The target is a cupin type-2 domain-containing protein from unclassified Elusimicrobiota.

Target sequence: MKQSARFGSLAKTAFRTLGTLQVGVLVDGLKGRPISVLRIKMRPRAVHAPLWHARTSEFFTVLEGDQWAKIDGRRRHFKKGDFAFLPPGSVHGFRAGKRGVEVLAVFSPPLDLEHPDIVPQKP

Starting nanobody, numbered sequentially rather than by an antibody scheme: QVQLVESGGGLVQAGGSLRLSCAASGYTGGIYFMGWYRQAPGKERELVAGILLSTDDKYYADSVKGRFTISRDNAKNTVYLQMNSLKPEDTAVYYCAANATTDFGGTYWGQGTQVTVSS

Structure prediction before any mutation:
């Protein structure tokens, strides 16, 4: 079945609160789409514990604020305009800066928020 | 609130076997991952084995591959850890853990069960 084009505005994103994350779905990749696209916000100084994805690759870029990341044991600061590509199995955790952080994240294959392929690395 | 109840720990001779069980209750849905962590004295808590509940995909620490098997009962939100060919270095408190879609940053923990492997 051919996919239809989609249009929208970041200004109109509806967010769900999922613990320390607020998640807005721009592209729902379930049922045949090749990617999912999320806006993800973290509150100031919030911590997202280390995890990895079993199947899905992630690309993210910082839209606002900043965050520190530990990716496969290496520390790195991400500010507006910085990006990362995280293949399956890449261990990553984040700490938001003093003003929080917002990223645009793309997942392929799509991330299923109801049945995520997330494996926690550590509590 | 999710409650996790572990059972099956104890004392066993090296080369022996134990089976741990963990039942989740009080939770109404959204658990996507369950697993076993362990913590030996003076060491950090480490993931031993885990299972993604939607796919039945299983994950093991290198130190237990081939000896430990995680499994689950789909109807009961219960996971098991079969531990074979136990070694003294497997001695630790074993904790059941669960993660839910309602809080991606949080982990629910059991109280822990002691496993002691004597030589």
């Amino acid at each position: 079945m051919k996919q239809s084009a989609r249009f929208g505005s970041l200004a109109k994103t509806a967010f769900r609160t999922l613990g320390t994350l607020q998640v807005g779905v721009l592209v729902d990749g379930l049922k045949g789409r090749p990617i999912s696209v999320l806006r993800i916000k973290m509150r100031p100084r919030a911590v997202h514990a280390p995890l990895w994805h079993a199947r899905t690759s992630e690309f993210f870029t910082v839209l606002e604020g900043d965050q520190w990341a530990k990716i496969d044991g290496r520390r790195r600061h991400f500010k507006k305009g910085d990006f990362a590509f995280l293949p399956p199995g890449s261990v990553h955790g984040f700490r938001a800066g003093k003003r929080g952080v917002e990223v645009l994240a793309v997942f392929s294959p799509p991330l299923d928020l109801e049945h995520p392929d997330i494996v926690p690395q550590k509590p | 609130q999710v409650q996790l109840v572990e059972s099956g720990g104890g004392l066993v001779q090296a080369g022996g076997s134990l089976r741990l069980s963990c039942a989740a209750s009080g939770y109404t849905g959204g658990i996507y991952f369950m697993g076993w962590y362990r913590q030996a004295p003076g060491k950090e808590r480490e993931l031993v084995a885990g299972i993604l509940l939607s796919t039945d995909d299983k994950y093991y620490a290198d130190s237990v591959k081939g000896r430990f098997t995680i499994s689950r009962d789909n109807a009961k939100n219960t996971v098991y850890l079969q531990m074979n060919s136990l070694k003294p270095e497997d001695t630790a408190v074993y904790y059941c853990a669960a993660n839910a879609t309602t809080d991606f940053g949080g982990t629910y923990w059991g109280q822990g069960t002691q496993v002691t492997v004597s030589s």

All structures and binding effects described here come from computation, and none has been measured in a laboratory.

## Step 1: L52I

What happens when the binder's Leu52, in CDR2, becomes isoleucine? L52I is predicted to be strongly deleterious, so the starting design remains the parent, the best design so far on which each replacement is made. Leu52 rests against the target's Asp117 and Val119, whereas the variant cannot be placed on the target reliably. Isoleucine is the same size but branches closer to the backbone, which suggests that shape matters here as well as hydrophobicity.

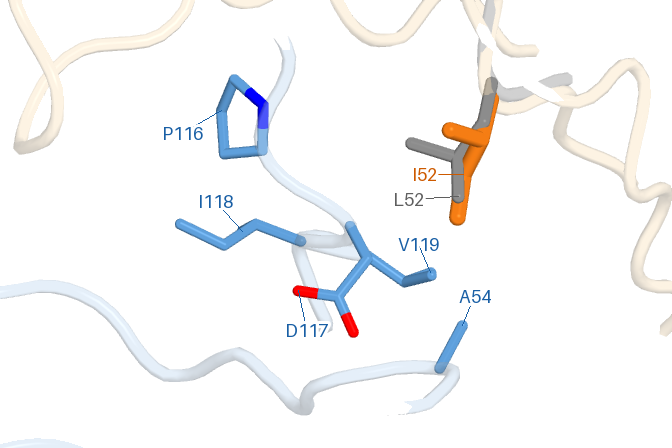
L52I beside the target's Pro116, Asp117 and Val119, with the old side chain in gray, the new one in orange and target residues in blue. These views use one predicted model apiece and draw its polar contacts as dashes; a bond that most other predictions lack is treated as absent in the text.

## Step 2: G105D

How does an aspartate fare in place of Gly105 in CDR3? G105D ranks far lower than the parent and is dropped. The glycine only grazes the target's His48, and with aspartate no dependable binding arrangement emerges. One possible reason is that a carboxylate, which is costly to remove from water, finds no suitable partner at this spot.

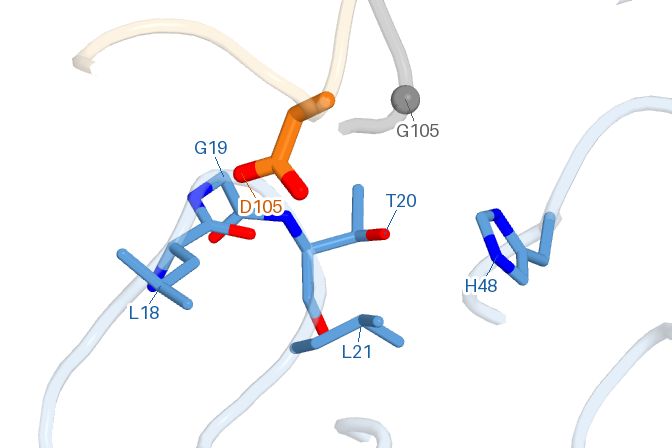
G105D, superimposed on the parent's pose, near the target's Leu18, Leu21 and His48.

## Step 3: L52Y

What does tyrosine do at binder position 52? L52Y is predicted to diminish binding sharply, and leucine stays. The model leaves this variant's position on the target uncertain, so no new contacts can be compared with those of leucine to Asp117 and Val119. A long, rigid ring may be a poor match for the space, although the isoleucine result shows that extra bulk cannot be the only difficulty.

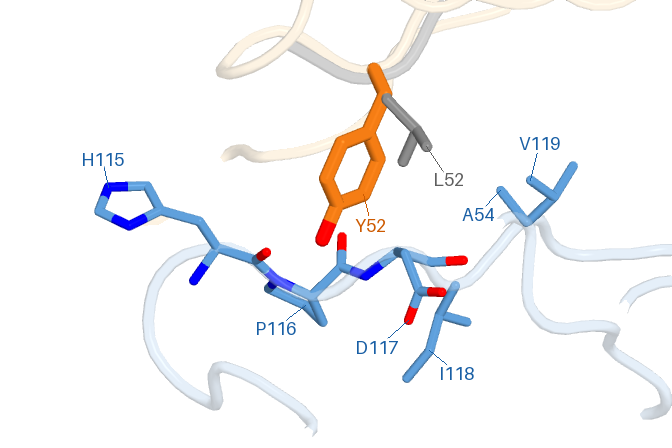
L52Y, overlaid on the parent's pose, with the target's His115, Asp117 and Val119.

## Step 4: D56G

Does it matter if Asp56 in CDR2 loses its side chain? D56G is predicted to be neutral, and the parent is unchanged. Neither the aspartate nor the glycine keeps up any contact with the target. That probably explains why removing a charge and allowing more backbone freedom makes so little difference.

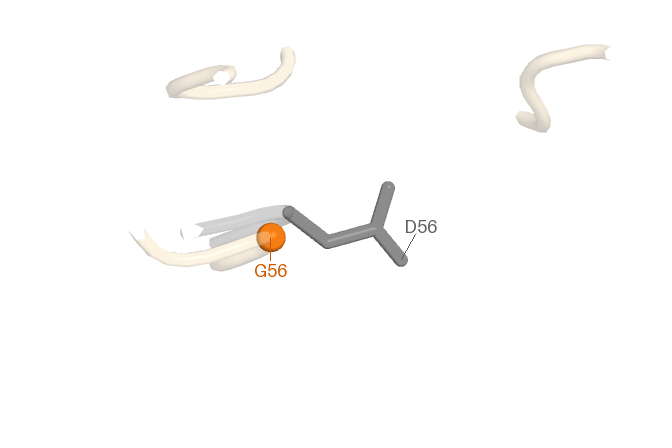
D56G, with no target residue near enough to be shown.

## Step 5: T107L

What comes of exchanging Thr107 in CDR3 for leucine? T107L ranks about level with the parent and is not carried forward. The threonine has no lasting contact with the target, while leucine reaches its Pro120. The binder's Tyr37 also gains a hydrogen bond to the Pro120 backbone, and its Phe104 meets the target's Leu111.

In exchange, the binder's Tyr32, Tyr37 and Asn99 lose their packing against Ile118, Pro123 and Pro120, respectively. The gains and losses appear to cancel.

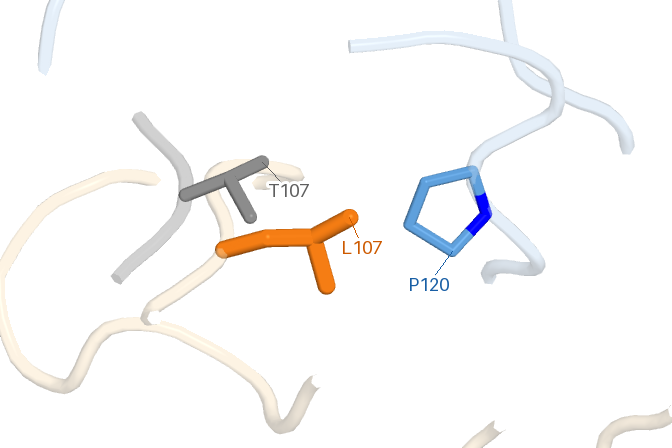
T107L next to the target's Pro120.

## Step 6: Y32E

What is the effect of glutamate in place of Tyr32 in CDR1? Y32E is predicted to be harmful, so tyrosine is retained. Its ring lies against the target's Pro116 and Ile118, and glutamate leaves both to touch His115. The binder's Leu52 and Tyr59 also lose Val119, and its Thr101 loses Glu114.

Phe104 picks up the target's Leu21 and His48, and the Tyr37 hydrogen bond appears again, but these do not make up the difference. A flexible, charged side chain is probably a poor substitute for a broad ring on this nonpolar surface.

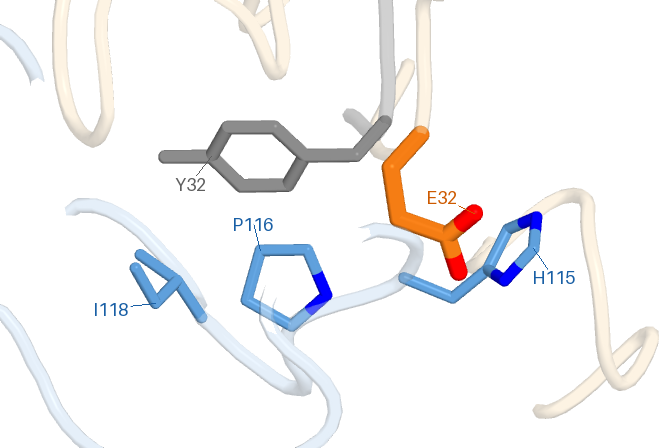
Y32E alongside the target's His115, Pro116 and Ile118.

## Step 7: F33T

How does the design respond when Phe33 in CDR1 becomes threonine? F33T is predicted to be highly deleterious and is set aside. Phenylalanine covers the target's Val119 and Pro120, while the threonine variant yields no trustworthy model of the complex. A short, partly polar side chain presumably cannot supply the same hydrophobic cover.

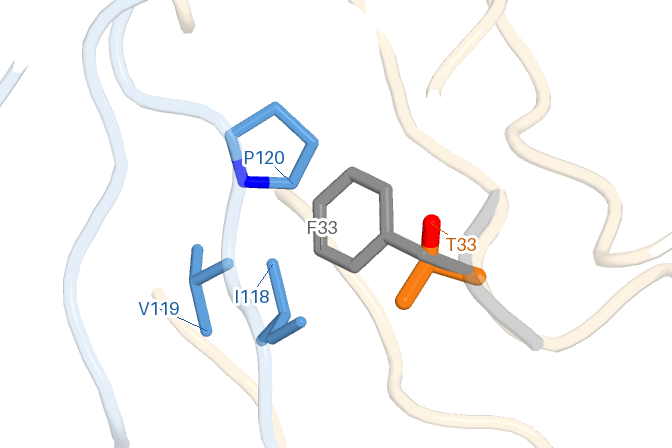
F33T, placed on the parent's pose, by the target's Ile118, Val119 and Pro120.

## Step 8: Y59T

What follows from putting threonine at Tyr59 in CDR2? Y59T is predicted to be harmless, but it brings no advantage and the parent stays. Tyrosine touches the target's Trp52 and Val119, and threonine keeps only Trp52. In the binder's framework, Tyr37 trades its packing on Pro123 for the hydrogen bond to the Pro120 backbone. The tyrosine at position 59 thus seems dispensable, perhaps because a smaller residue can still reach the tryptophan.

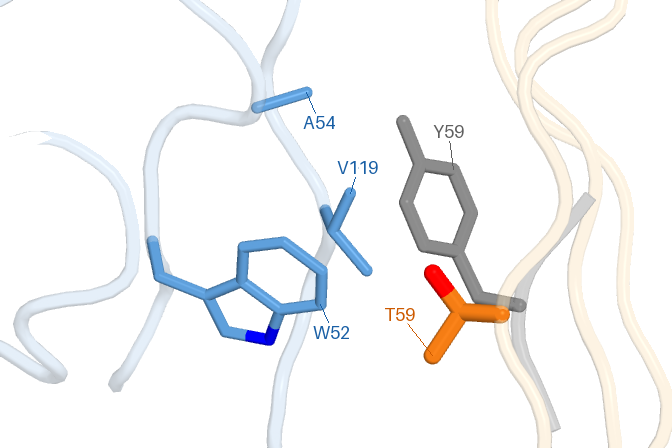
Y59T with the target's Trp52, Ala54 and Val119.

## Step 9: G105L

What does leucine do in place of the binder's Gly105? G105L is predicted to boost binding, and this variant becomes the parent. Where glycine hardly reaches the target's His48, leucine settles against both His48 and Leu21. The binder's Asn99 loses Pro120, and Tyr37 forms its hydrogen bond to that residue's backbone.

That bond also appears in variants that rank no higher, so the new leucine packing is the likelier source of the gain. Taken with the aspartate result, this suggests that the site has room for a side chain and prefers a nonpolar one.

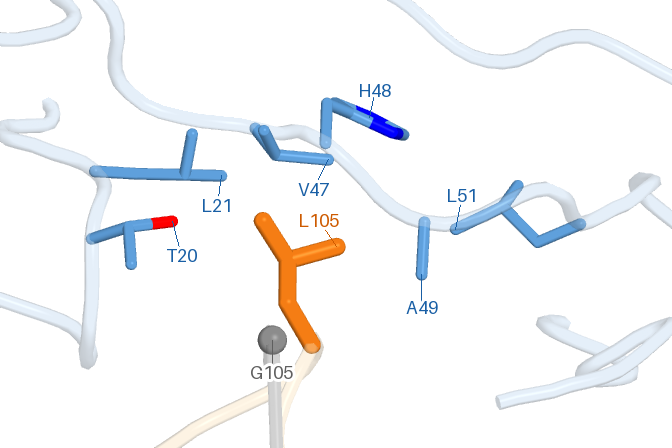
G105L among the target's Leu21, His48 and Leu51.

## Step 10: L52G

What if the binder's Leu52 is cut back to glycine? L52G ranks far below the new parent and is discarded. Glycine has no side chain to offer the target's Asp117 and Val119, and the variant's placement is too uncertain to interpret. Together with isoleucine and tyrosine, it points to a site that needs to be filled by a particular shape.

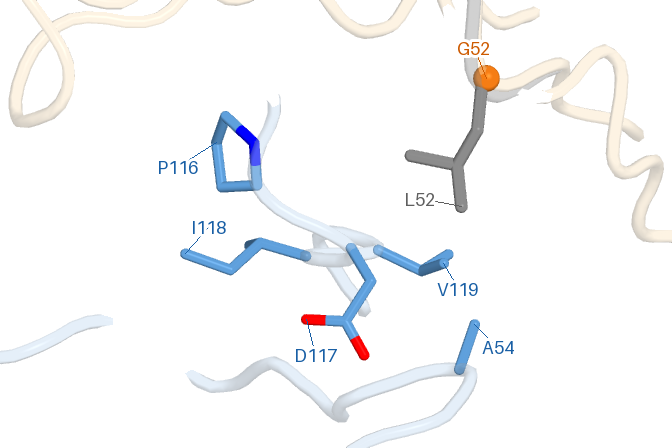
L52G, superimposed on the parent's pose, near the target's Pro116, Asp117 and Val119.

## Step 11: Y32R

How does arginine compare with the binder's Tyr32? Y32R is predicted to be very harmful, and the parent stands. Arginine keeps the contact with the target's Pro116 but gives up Ile118. The binder's Thr101 comes away from Glu114 and Pro116, and its Tyr59 from Val119, while Phe104 gains Leu21 and Thr107 gains Pro120.

Both charges have now ranked lower here. The likely problem is the missing ring, which may help seat neighboring binder residues as well as touching the target itself.

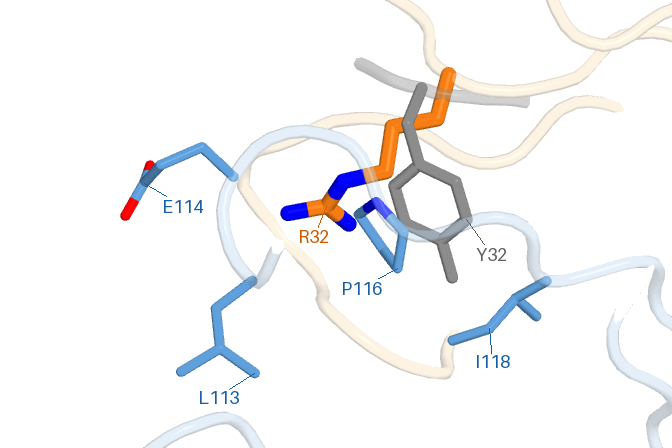
Y32R near the target's Glu114, Pro116 and Ile118.

## Step 12: Y59F

What results when the binder's Tyr59 becomes phenylalanine? Y59F is predicted to be beneficial and joins G105L in the parent. The replacement removes only a hydroxyl group. The ring still meets the target's Trp52 and Val119, and now lies against Ala54 as well.

A wholly nonpolar ring plausibly fits this patch more closely. This could also account for the neutral threonine result, since tyrosine and threonine both carry a hydroxyl and neither packs against Ala54.

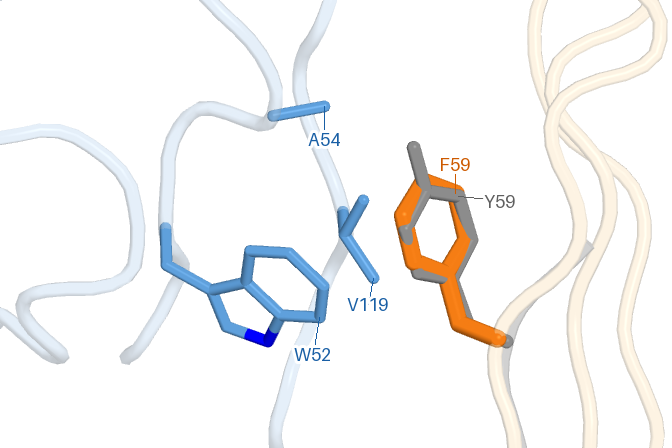
Y59F beside the target's Trp52, Ala54 and Val119.

## Step 13: F104L

What happens when Phe104 in CDR3 is exchanged for leucine? F104L ranks higher, making Y59F/F104L/G105L the parent. Phenylalanine contacts the target's Leu18, Leu113, Pro116 and Ile118, and leucine retains all but Leu113. The contacts alone do not explain the gain. The smaller side chain may sit more comfortably beside the binder's Leu105, but that is conjecture.

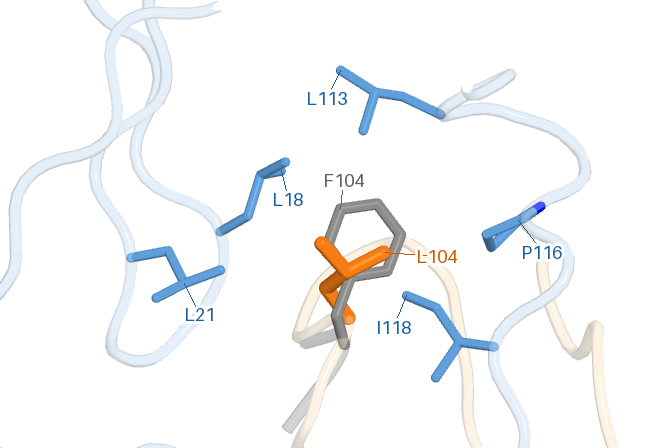
F104L amid the target's Leu18, Leu113, Pro116 and Ile118.

## Step 14: Y32V

How does valine fare at the binder's position 32? Y32V is predicted to diminish binding greatly, so tyrosine stays. Valine touches the target's Pro116 but falls short of Ile118. In CDR3, Thr101 loses Pro116, Asp103 loses Gly19 and Leu104 loses Ile118.

Since valine is uncharged, charge alone cannot account for the pattern at this position. Glutamate, arginine and valine all lose Ile118 and disturb contacts made by CDR3, which suggests that the size and flat shape of tyrosine support this part of the interface.

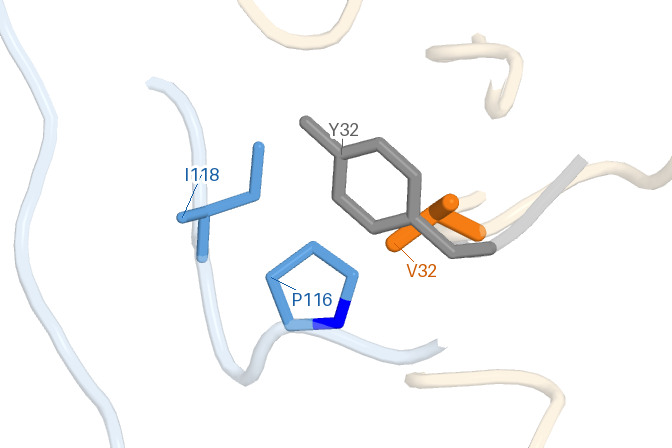
Y32V next to the target's Pro116 and Ile118.

## Step 15: L52R

What does arginine bring in place of the binder's Leu52? L52R is predicted to be deleterious and is not adopted. In the current parent, leucine packs only against the target's Asp117. Arginine keeps that contact, adds a salt bridge to Asp117 and forms hydrogen bonds to the backbone of His115 and Pro116.

It also brings its positive charge close to the target's Arg55. That repulsion, along with the cost of stripping water from a charged group, may outweigh the new bonds. Like the other replacements here, arginine also lacks the shape of leucine.

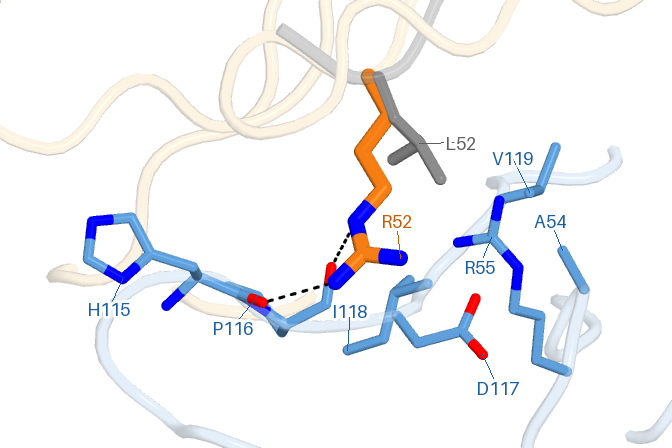
L52R with the target's Arg55, His115, Pro116 and Asp117.

## The resulting design

The best design overall is Y59F/F104L/G105L, which ranks far higher than the starting nanobody and has a confidently predicted interface.

Its sequence is: QVQLVESGGGLVQAGGSLRLSCAASGYTGGIYFMGWYRQAPGKERELVAGILLSTDDKFYADSVKGRFTISRDNAKNTVYLQMNSLKPEDTAVYYCAANATTDLLGTYWGQGTQVTVSS

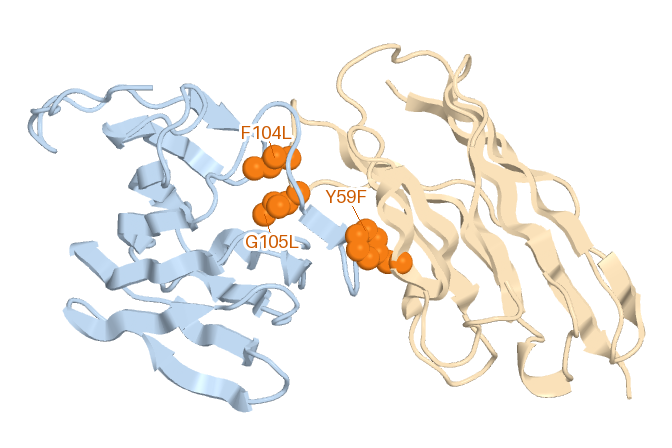
The whole final complex, with the target in pale blue, the binder in pale orange and the side chains that differ from the start as orange spheres.

## What this target wants from a binder

The predictions favor close nonpolar packing along the target's stretch from Pro116 to Pro120. In CDR1, that means keeping the aromatic rings of Tyr32, against Pro116 and Ile118, and Phe33, against Val119 and Pro120. In CDR2, they favor leucine at position 52, beside Asp117, and phenylalanine at 59, against Trp52, Ala54 and Val119. In CDR3, they favor leucine at both 104 and 105. In the final model, Leu104 meets the target's Leu18, Pro116 and Ile118, while Leu105 meets Leu21, His48, Leu51 and Ile118.

Other contacts surround these, though no step tests them directly. The binder's Glu44 and Asp57 form salt bridges with the target's Lys122 and Arg55, respectively. Its Tyr37 hydrogen-bonds to the Pro120 backbone and, with Trp109, lies against Pro123, while Ser54, Thr101 and Asp103 touch loops of the target.

The predictions argue against charged or small residues at binder position 32, threonine at 33, aspartate at 105 and every departure from leucine tried at 52, even one that adds a salt bridge. Positions 56 and 107 each tolerate the replacement tried but offer no predicted gain.